Substitutions in a minibinder against a DUF3558 domain protein

Our starting design is an 85-residue minibinder that lays a sheet of five strands against a DUF3558 domain-containing protein from Betaproteobacteria. The structures here are computed, and every effect I describe rests on how a structure prediction rates the interface, with nothing measured.

The target sequence: MNRFSLFLTAAFAAAPCAVLAQNDPCEILKIEEVNTLTAGNANKARANTTKAGLECSFLDAKQNAVLTVEIRGAKLPKAELDIEAENLQKIYRTSVKPVEIGDGGFWLTSKYELFFRKNKNIVRVVMNSNSDPKTIQARTESVGRLVETRLK

The starting binder: SDYDLESEYEYERYSDSGDFYYYQFLLYLKDKNGDEQVYLVTVINRDDGTIIIYIWYYRDDRYYLIEFYIDGGEVDDELIFKLIQ

In silico complex, binder last:
């Protein structure tokens, strides 16, 4: 008589794919890379989940943001980024410059924000810690290109 | 009615100066044939109490913008549905 019956009811956590962060900016970028690209002193990555997507804020010891990266799913056809550019120009009364990253993007001039699309991902990159206006766009685009190469 | 209305919130952002904030949502309108129109709705709340509503939609390879300016009040799916009629 078998008095011991080990049923492995592995309740796999139906780790909702929500546990599975598809394109998590806190996983895509390492703090060391952020500090190299921003010349900043981040020591913490703070993840935030929004209805639109995933955000990572890379913070310094004083809790100031050094770099913020948001990755969200595109909900509209290819035109969605053009609509976003038009909205942001109206909202902030500023211009955009086109940038060649991914499937296309723009630089939001007065806000120092980079937006680009790759497949179904819309990415926003903000370099908070560096205020040198002569280099901030190029450095923000360098972050954007790195993120773009690592999107799934 | 001949339509089904469904909304989905996207996100909310505040200006750096705090003189306005906006939030966006998608509004889905399905007719009786199952054809769906999607609207990107942006609601801008200014410190002076003015509310600006931008309603973007894409149809027949074109973009259309509908703008409304209102003086306070609450903006919800039913108001937006009324405005796009």
């Amino acid at each position: 008589m078998n008095r011991f019956s080990l049923f492995l009811t592995a309740a796999f956590a139906a780790a909702p794919c929500a546990v599975l962060a598809q394109n998590d900016p806190c996983e895509i970028l390492k703090i060391e890379e952020v500090n190299t690209l921003t010349a900043g002193n981040a020591n913490k990555a703070r993840a935030n989940t929004t209805k639109a997507g995933l955000e990572c804020s890379f913070l310094d010891a004083k809790q100031n943001a050094v770099l913020t990266v948001e990755i969200r799913g595109a909900k509209l056809p290819k035109a969605e980024l053009d609509i976003e550019a038009e909205n942001l120009q109206k909202i902030y009364r500023t211009s955009v410059k086109p940038v060649e990253i991914g499937d296309g993007g723009f630089w939001l001039t007065s806000k120092y924000e980079l937006f680009f699309r790759k497949n179904k991902n819309i990415v926003r990159v903000v370099m908070n810690s560096n205020s040198d206006p002569k280099t901030i766009q190029a450095r923000t685009e360098s972050v954007g290109r790195l993120v773009e190469t690592r999107l799934k | 009615s001949d339509y089904d209305l469904e909304s989905e919130y996207e996100y909310e952002r505040y200006s750096d100066s705090g003189d306005f904030y906006y939030y966006q949502f998608l509004l889905y309108l399905k007719d009786k044939n199952g054809d769906e129109q999607v609207y990107l709705v942006t609601v801008i709340n200014r410190d002076d109490g003015t509310i600006i509503i931008y309603i973007w939609y894409y149809r027949d390879d074109r973009y259309y913008l509908i703008e409304f300016y209102i003086d306070g009040g609450e903006v919800d799916d039913e108001l937006i549905f009324k405005l796009i009629q």

Binder strands 2 to 5 cover a helical stretch of the target that presents Ile83, Asn87, Lys90, Ile91 and Tyr92, along with the neighbouring loop residues Leu76 and Ala79. Strand 1 runs along one edge, near the target's Ala52, Lys75 and Arg124. Salt bridges dot the rim, including one from binder Glu8 to target Lys75 and another from binder Asp16 to target Lys111.

Each variant is made from the best design so far, which I call the current lead. Substitutions are always in the binder.

1. We begin with two substitutions together, Tyr11Ile and Leu26Phe. Tyr11, on strand 1, rests against the target's Ala52, while Leu26, on strand 2, lies against Lys75 and Leu76. The pair is predicted to improve binding, and both are carried forward into the current lead. Ile11 now meets the target's Arg72, Phe26 keeps the partners that leucine had, and binder Trp56 gains contact with target Asn87. A phenyl ring may cover Leu76 and the hydrocarbon stem of Lys75 more fully, but we cannot divide the credit between the two changes.

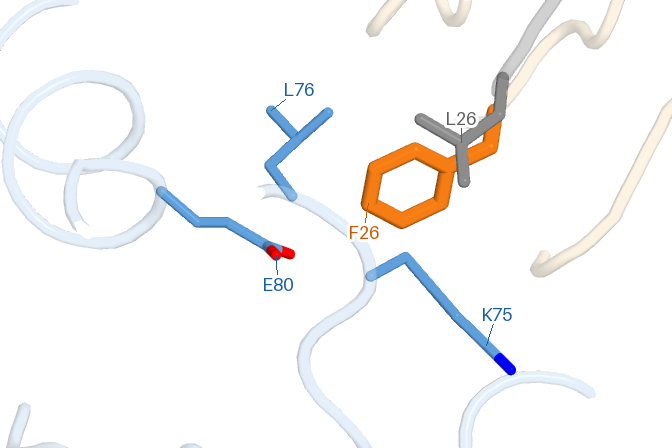
Leu26Phe beside target Lys75, Leu76 and Glu80, with the old side chain in gray, the new one in orange and target residues in blue. These views use one predicted model apiece and draw its polar contacts as dashes; the text goes by what most predictions agree on, which may be fewer bonds.

2. Glu10Asp shortens an acidic side chain on strand 1 that only grazes the target's Lys51 and Ala52. Predicted binding goes down against the current lead. Asp10 brushes Ala52 and Lys75, and the binder shifts. Its Asp16 gains contact with target Tyr92, but its Arg13 loses a salt bridge to Glu70 and moves away from Arg124. Aspartate is less suited to strands than glutamate, so the cost may come from how this edge of the sheet is seated.

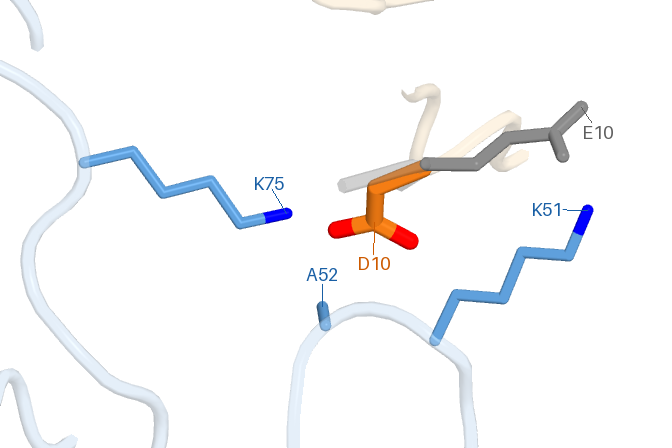
Glu10Asp, with the target's Lys51, Ala52 and Lys75.

3. Next come Tyr9His and Phe20His. Tyr9, on strand 1, leans on the target's Lys51, and Phe20, on strand 2, covers Ile91 and Tyr92. With these substitutions, affinity is expected to fall sharply. The model cannot place the binder with confidence, so there are no new contacts to read. Histidine is smaller and more polar than either original ring and plausibly makes a poorer cover for nonpolar surface, though either change could be responsible.

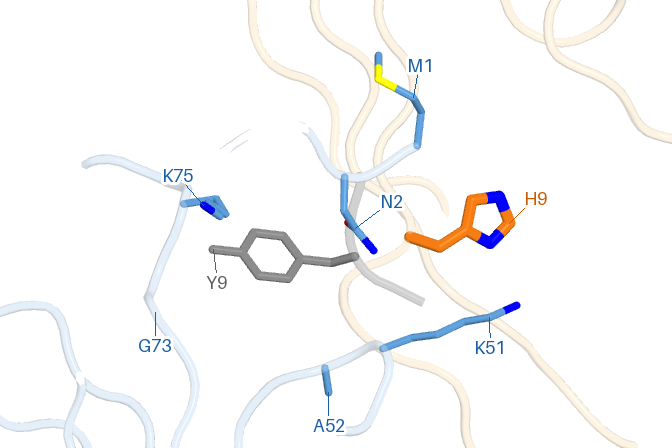
Tyr9His, with target residues including Lys51, Ala52, Gly73 and Lys75.

4. Thr42Ser removes a methyl group from strand 3, where threonine makes a hydrogen bond to the target's Asn87. This is predicted to render the binder far less potent than the current lead, and no reliable pose emerges. Serine still has a hydroxyl, so that group alone appears insufficient. My inference is that threonine's branched shape steadies the strand and aims the hydroxyl, while filling space near target Ile91.

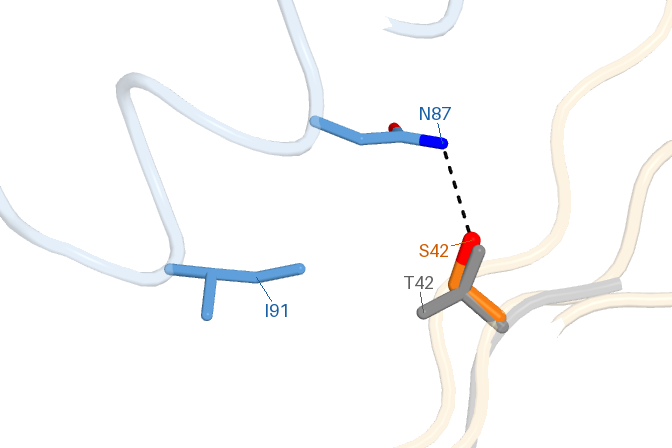
Thr42Ser, with Asn87 and Ile91 of the target.

5. Thr42Asn offers the target's Asn87 an amide in place of the hydroxyl it bonds with. The variant shows much poorer predicted binding, and its placement is uncertain. Two asparagines can certainly form hydrogen bonds with each other. But the amide puts its polar atoms farther from the backbone and lacks threonine's branch at the first side-chain carbon, so the geometry is presumably a poor match.

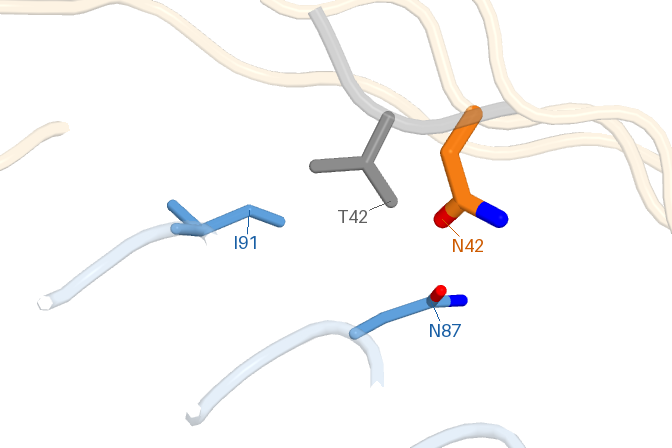
Thr42Asn alongside target Asn87 and Ile91.

6. This variant combines Tyr9Glu and Leu65Met. Tyr9 lies against the target's Lys51, and Leu65, on strand 5, lies against Lys90. As modelled, the pair leaves the binder holding the target less tightly. Glu9 forms a salt bridge with Lys75, but binder Glu8 loses its own bridge to that lysine, and Met65 only skims Lys90. The pose moves, bringing binder Thr42 against Ile91 and breaking the bridge from Arg13 to target Glu70. The new ion pair seems merely to replace an old one, while contact at both substituted positions is given up. We cannot say which matters more.

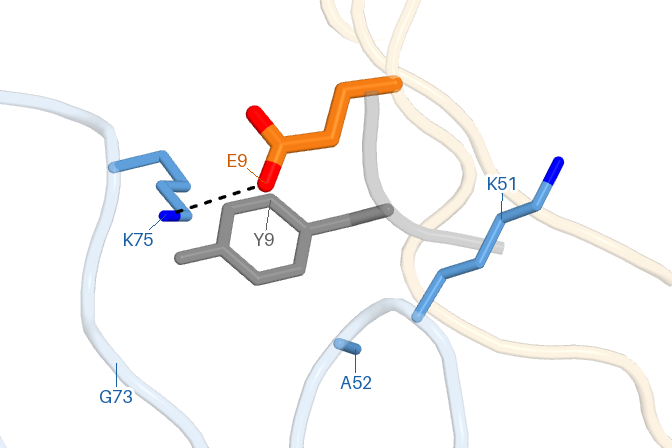
Tyr9Glu, with the target's Lys51, Ala52, Gly73 and Lys75.

7. Tyr22Asp changes a strand 2 ring that sits on the target's Ile91 and Tyr92. It is expected to impair binding severely, and the prediction no longer settles on a trustworthy complex. The likely reason is that a broad ring covers this hydrophobic patch well. A short carboxylate covers little of it and is costly to take out of water.

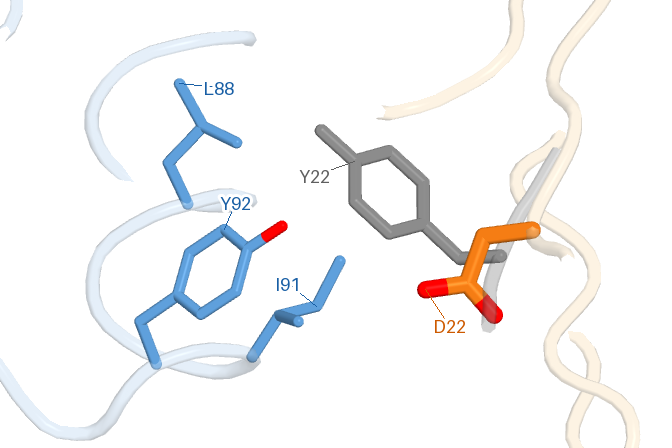
Tyr22Asp near Leu88, Ile91 and Tyr92 of the target.

8. Tyr9Ala, on its own, trims the ring that touches target Lys51 to a methyl group. Here computed binding is down relative to the current lead. Ala9 makes no lasting contact, and as the binder shifts, Glu8 loses its salt bridge to Lys75 and Arg13 stops resting on Arg124. This isolates position 9, and suggests that the tyrosine helps hold strand 1 in place for its neighbours.

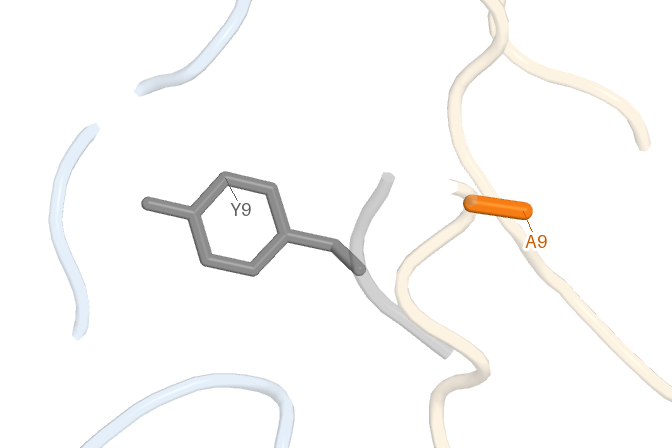
Tyr9Ala, with the old binder laid onto the new pose and no target residue close enough to be drawn.

9. Phe20Ile keeps a hydrophobic side chain where the phenyl ring spans the target's Ile91 and Tyr92. With this substitution, affinity is predicted to decrease. Ile20 still touches Ile91 but no longer reaches Tyr92. Being nonpolar is apparently only part of the job, and the position also seems to need the reach and flat face of phenylalanine.

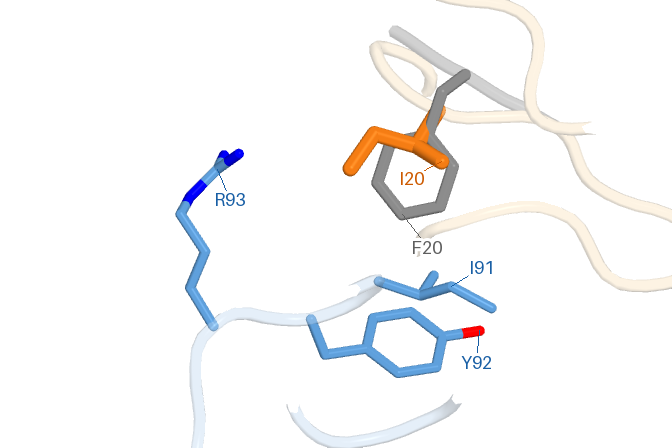
Phe20Ile, with target Ile91, Tyr92 and Arg93.

10. Thr42Gln puts a longer, flexible amide in place of the threonine bonded to target Asn87. It is expected to make the binder much less potent than the current lead. The docking is too uncertain to show new contacts. As with serine and asparagine, the ability to form hydrogen bonds does not seem to compensate for losing threonine's compact, branched shape.

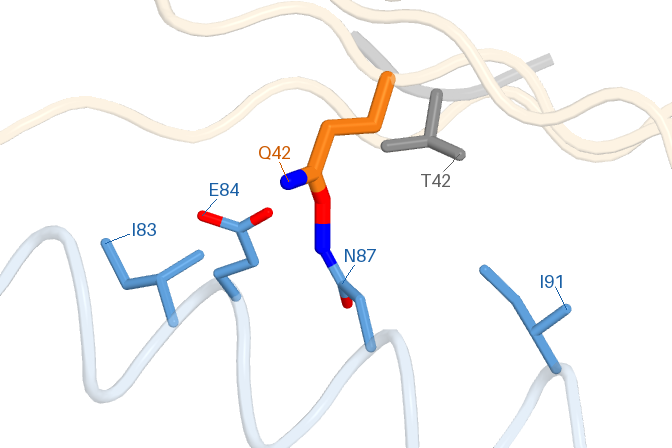
Thr42Gln among the target's Ile83, Glu84, Asn87 and Ile91.

11. Thr42Lys exchanges that same partner of Asn87 for a long, positively charged side chain, with the target's Glu84 nearby. The variant shows far poorer binding in the prediction, again without a dependable pose. Any attraction to Glu84 is evidently not enough. Smaller, larger, neutral and charged replacements have all fared badly, which points to a close fit around threonine itself.

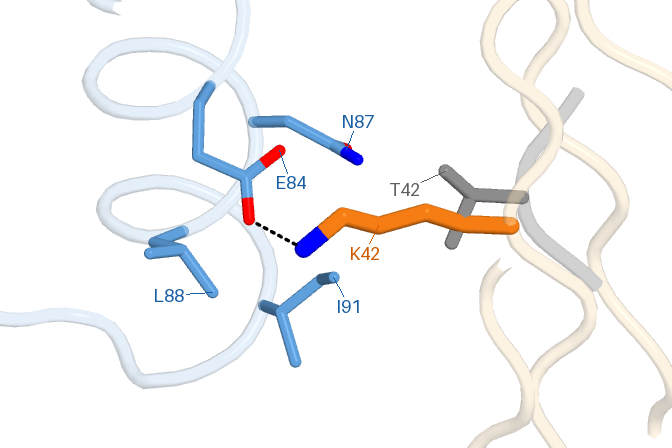
Thr42Lys, with Glu84, Asn87, Leu88 and Ile91 of the target.

12. Leu65Lys places a charge on strand 5, where leucine lies against the target's Lys90. As modelled, this leaves the binder attached less tightly. Lys65 makes a salt bridge with target Glu86 in place of the contact with Lys90. An exposed ion pair competes with water and may be worth less than leucine's nonpolar contact, and the nearby positive charge of Lys90 could add to the cost.

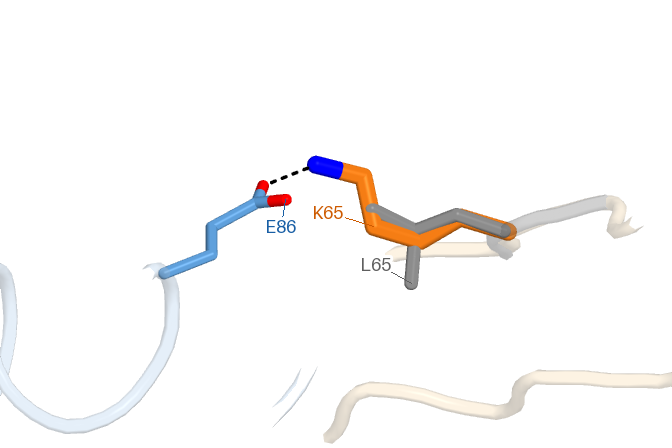
Leu65Lys and target Glu86, with the old binder laid onto the new pose.

13. Tyr9Ser and Tyr22Leu replace two rings at once, the first touching target Lys51 and the second touching Ile91 and Tyr92. Together they are predicted to impair binding a great deal, and the model finds no convincing arrangement. Serine may leave strand 1 unsupported, as alanine seemed to, and leucine may cover less of the patch than tyrosine. Because they come together, we cannot tell whether leucine alone would be tolerated.

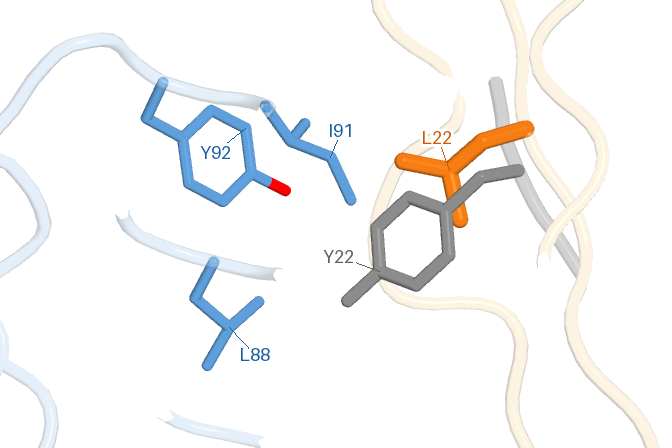
Tyr22Leu beside the target's Leu88, Ile91 and Tyr92.

14. Arg46Asn removes a positive charge on strand 3 that sits close to the target's Arg93, also positive. Predicted binding is about level with the current lead, which we keep. Asn46 has no consistent partner, and elsewhere binder Tyr58 loses contact with target Pro77. Perhaps water already screens the two arginines, leaving little repulsion to relieve.

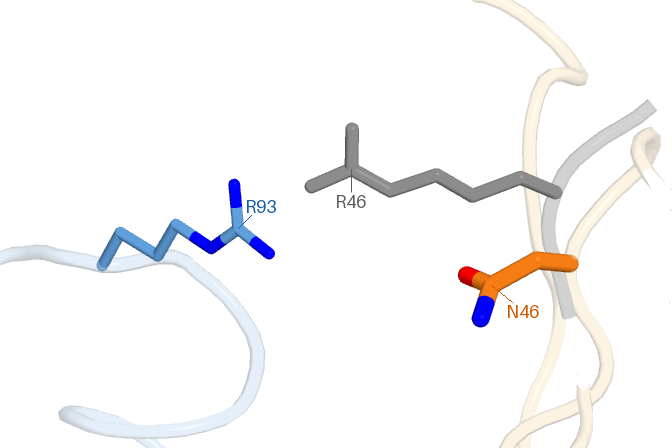
Arg46Asn, with Arg93 of the target.

15. Tyr63Ile changes a strand 5 residue that rests on the target's Ala79 and Ile83 and makes a hydrogen bond to the backbone of Ala79. With this substitution, affinity is expected to increase greatly, and the variant becomes the current lead. Ile63 gives up the hydrogen bond but keeps both nonpolar contacts. The binder resettles, so that Thr42 meets target Ile91 and Trp56 meets Lys90, while the contacts of Arg13 with Arg124 and Tyr58 with Pro77 loosen. A plausible reading is that the smaller, strand-favoring isoleucine lets the sheet fit the helix more snugly.

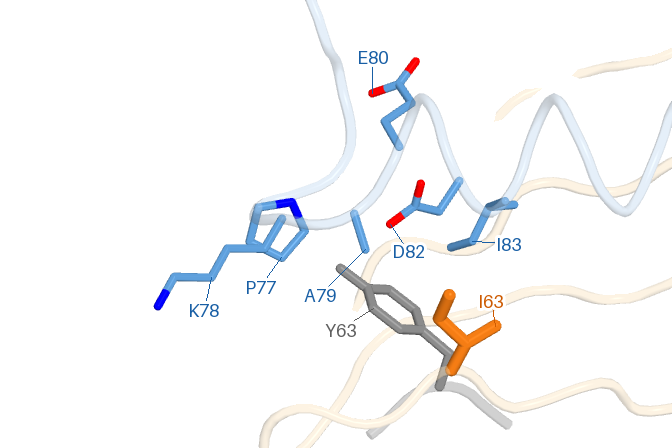
Tyr63Ile, with target residues including Pro77, Ala79, Asp82 and Ile83.

16. Now we pair Leu40Phe with Arg62Lys. Leu40, on strand 3, lightly touches the target's Ile83, Glu84 and Asn87, while Arg62, on strand 5, has no regular contact. The pair is predicted to render the binder less potent than the current lead. Phe40 presses against Ile83 and Lys62 remains free of the target, but binder Gln24 loses its hydrogen bond to Asn87. The larger ring may crowd that polar contact, although the lysine's contribution is not tested separately.

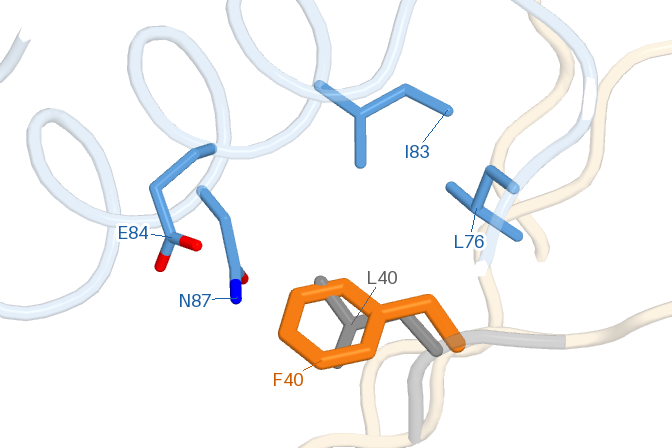
Leu40Phe among the target's Leu76, Ile83, Glu84 and Asn87.

The best design overall is therefore variant 15, which carries Tyr11Ile, Leu26Phe and Tyr63Ile. Its interface is modelled with confidence, and it is predicted to bind far better than the starting design.

Its sequence is: SDYDLESEYEIERYSDSGDFYYYQFFLYLKDKNGDEQVYLVTVINRDDGTIIIYIWYYRDDRIYLIEFYIDGGEVDDELIFKLIQ

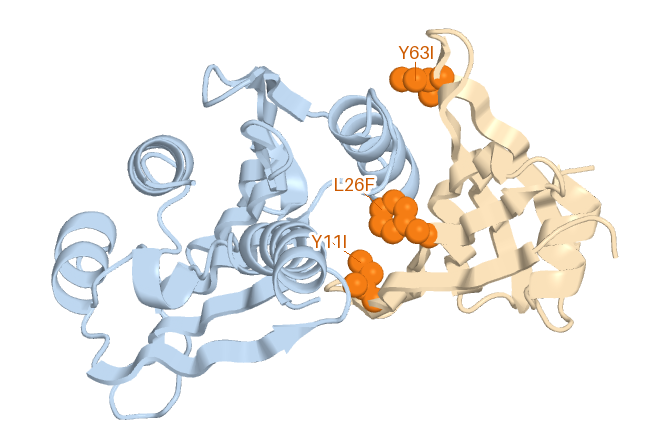
The whole final complex, with the target in pale blue, the binder in pale orange and the side chains that differ from the start as orange spheres.

So what does this target want? The predictions favor broad aromatic side chains, Phe20 and Tyr22, over the target's Ile91 and Tyr92. At target Asn87 they favor threonine at binder position 42, with further hydrogen bonds from Gln24 and Trp56, the latter also spreading across the helix. Compact hydrophobic residues suit strand 5, with Ile63 against Ala79 and Ile83, and Leu65 against Lys90. Along the edge, they favor keeping Glu10 and Tyr9, whose ring now lies against target Ala52 and Arg72. Ile11 and Phe26 are supported only as a pair.

The predictions argue against replacing Thr42, shrinking the rings at positions 9, 20 and 22 or making them more polar, and trading nonpolar contact for an exposed salt bridge. Extra bulk at position 40 is suspect too, and removing the like charge at position 46 offers no clear gain. Above all, they favor side chains whose shape lets the whole sheet sit well against the target's helix, even at the price of a hydrogen bond.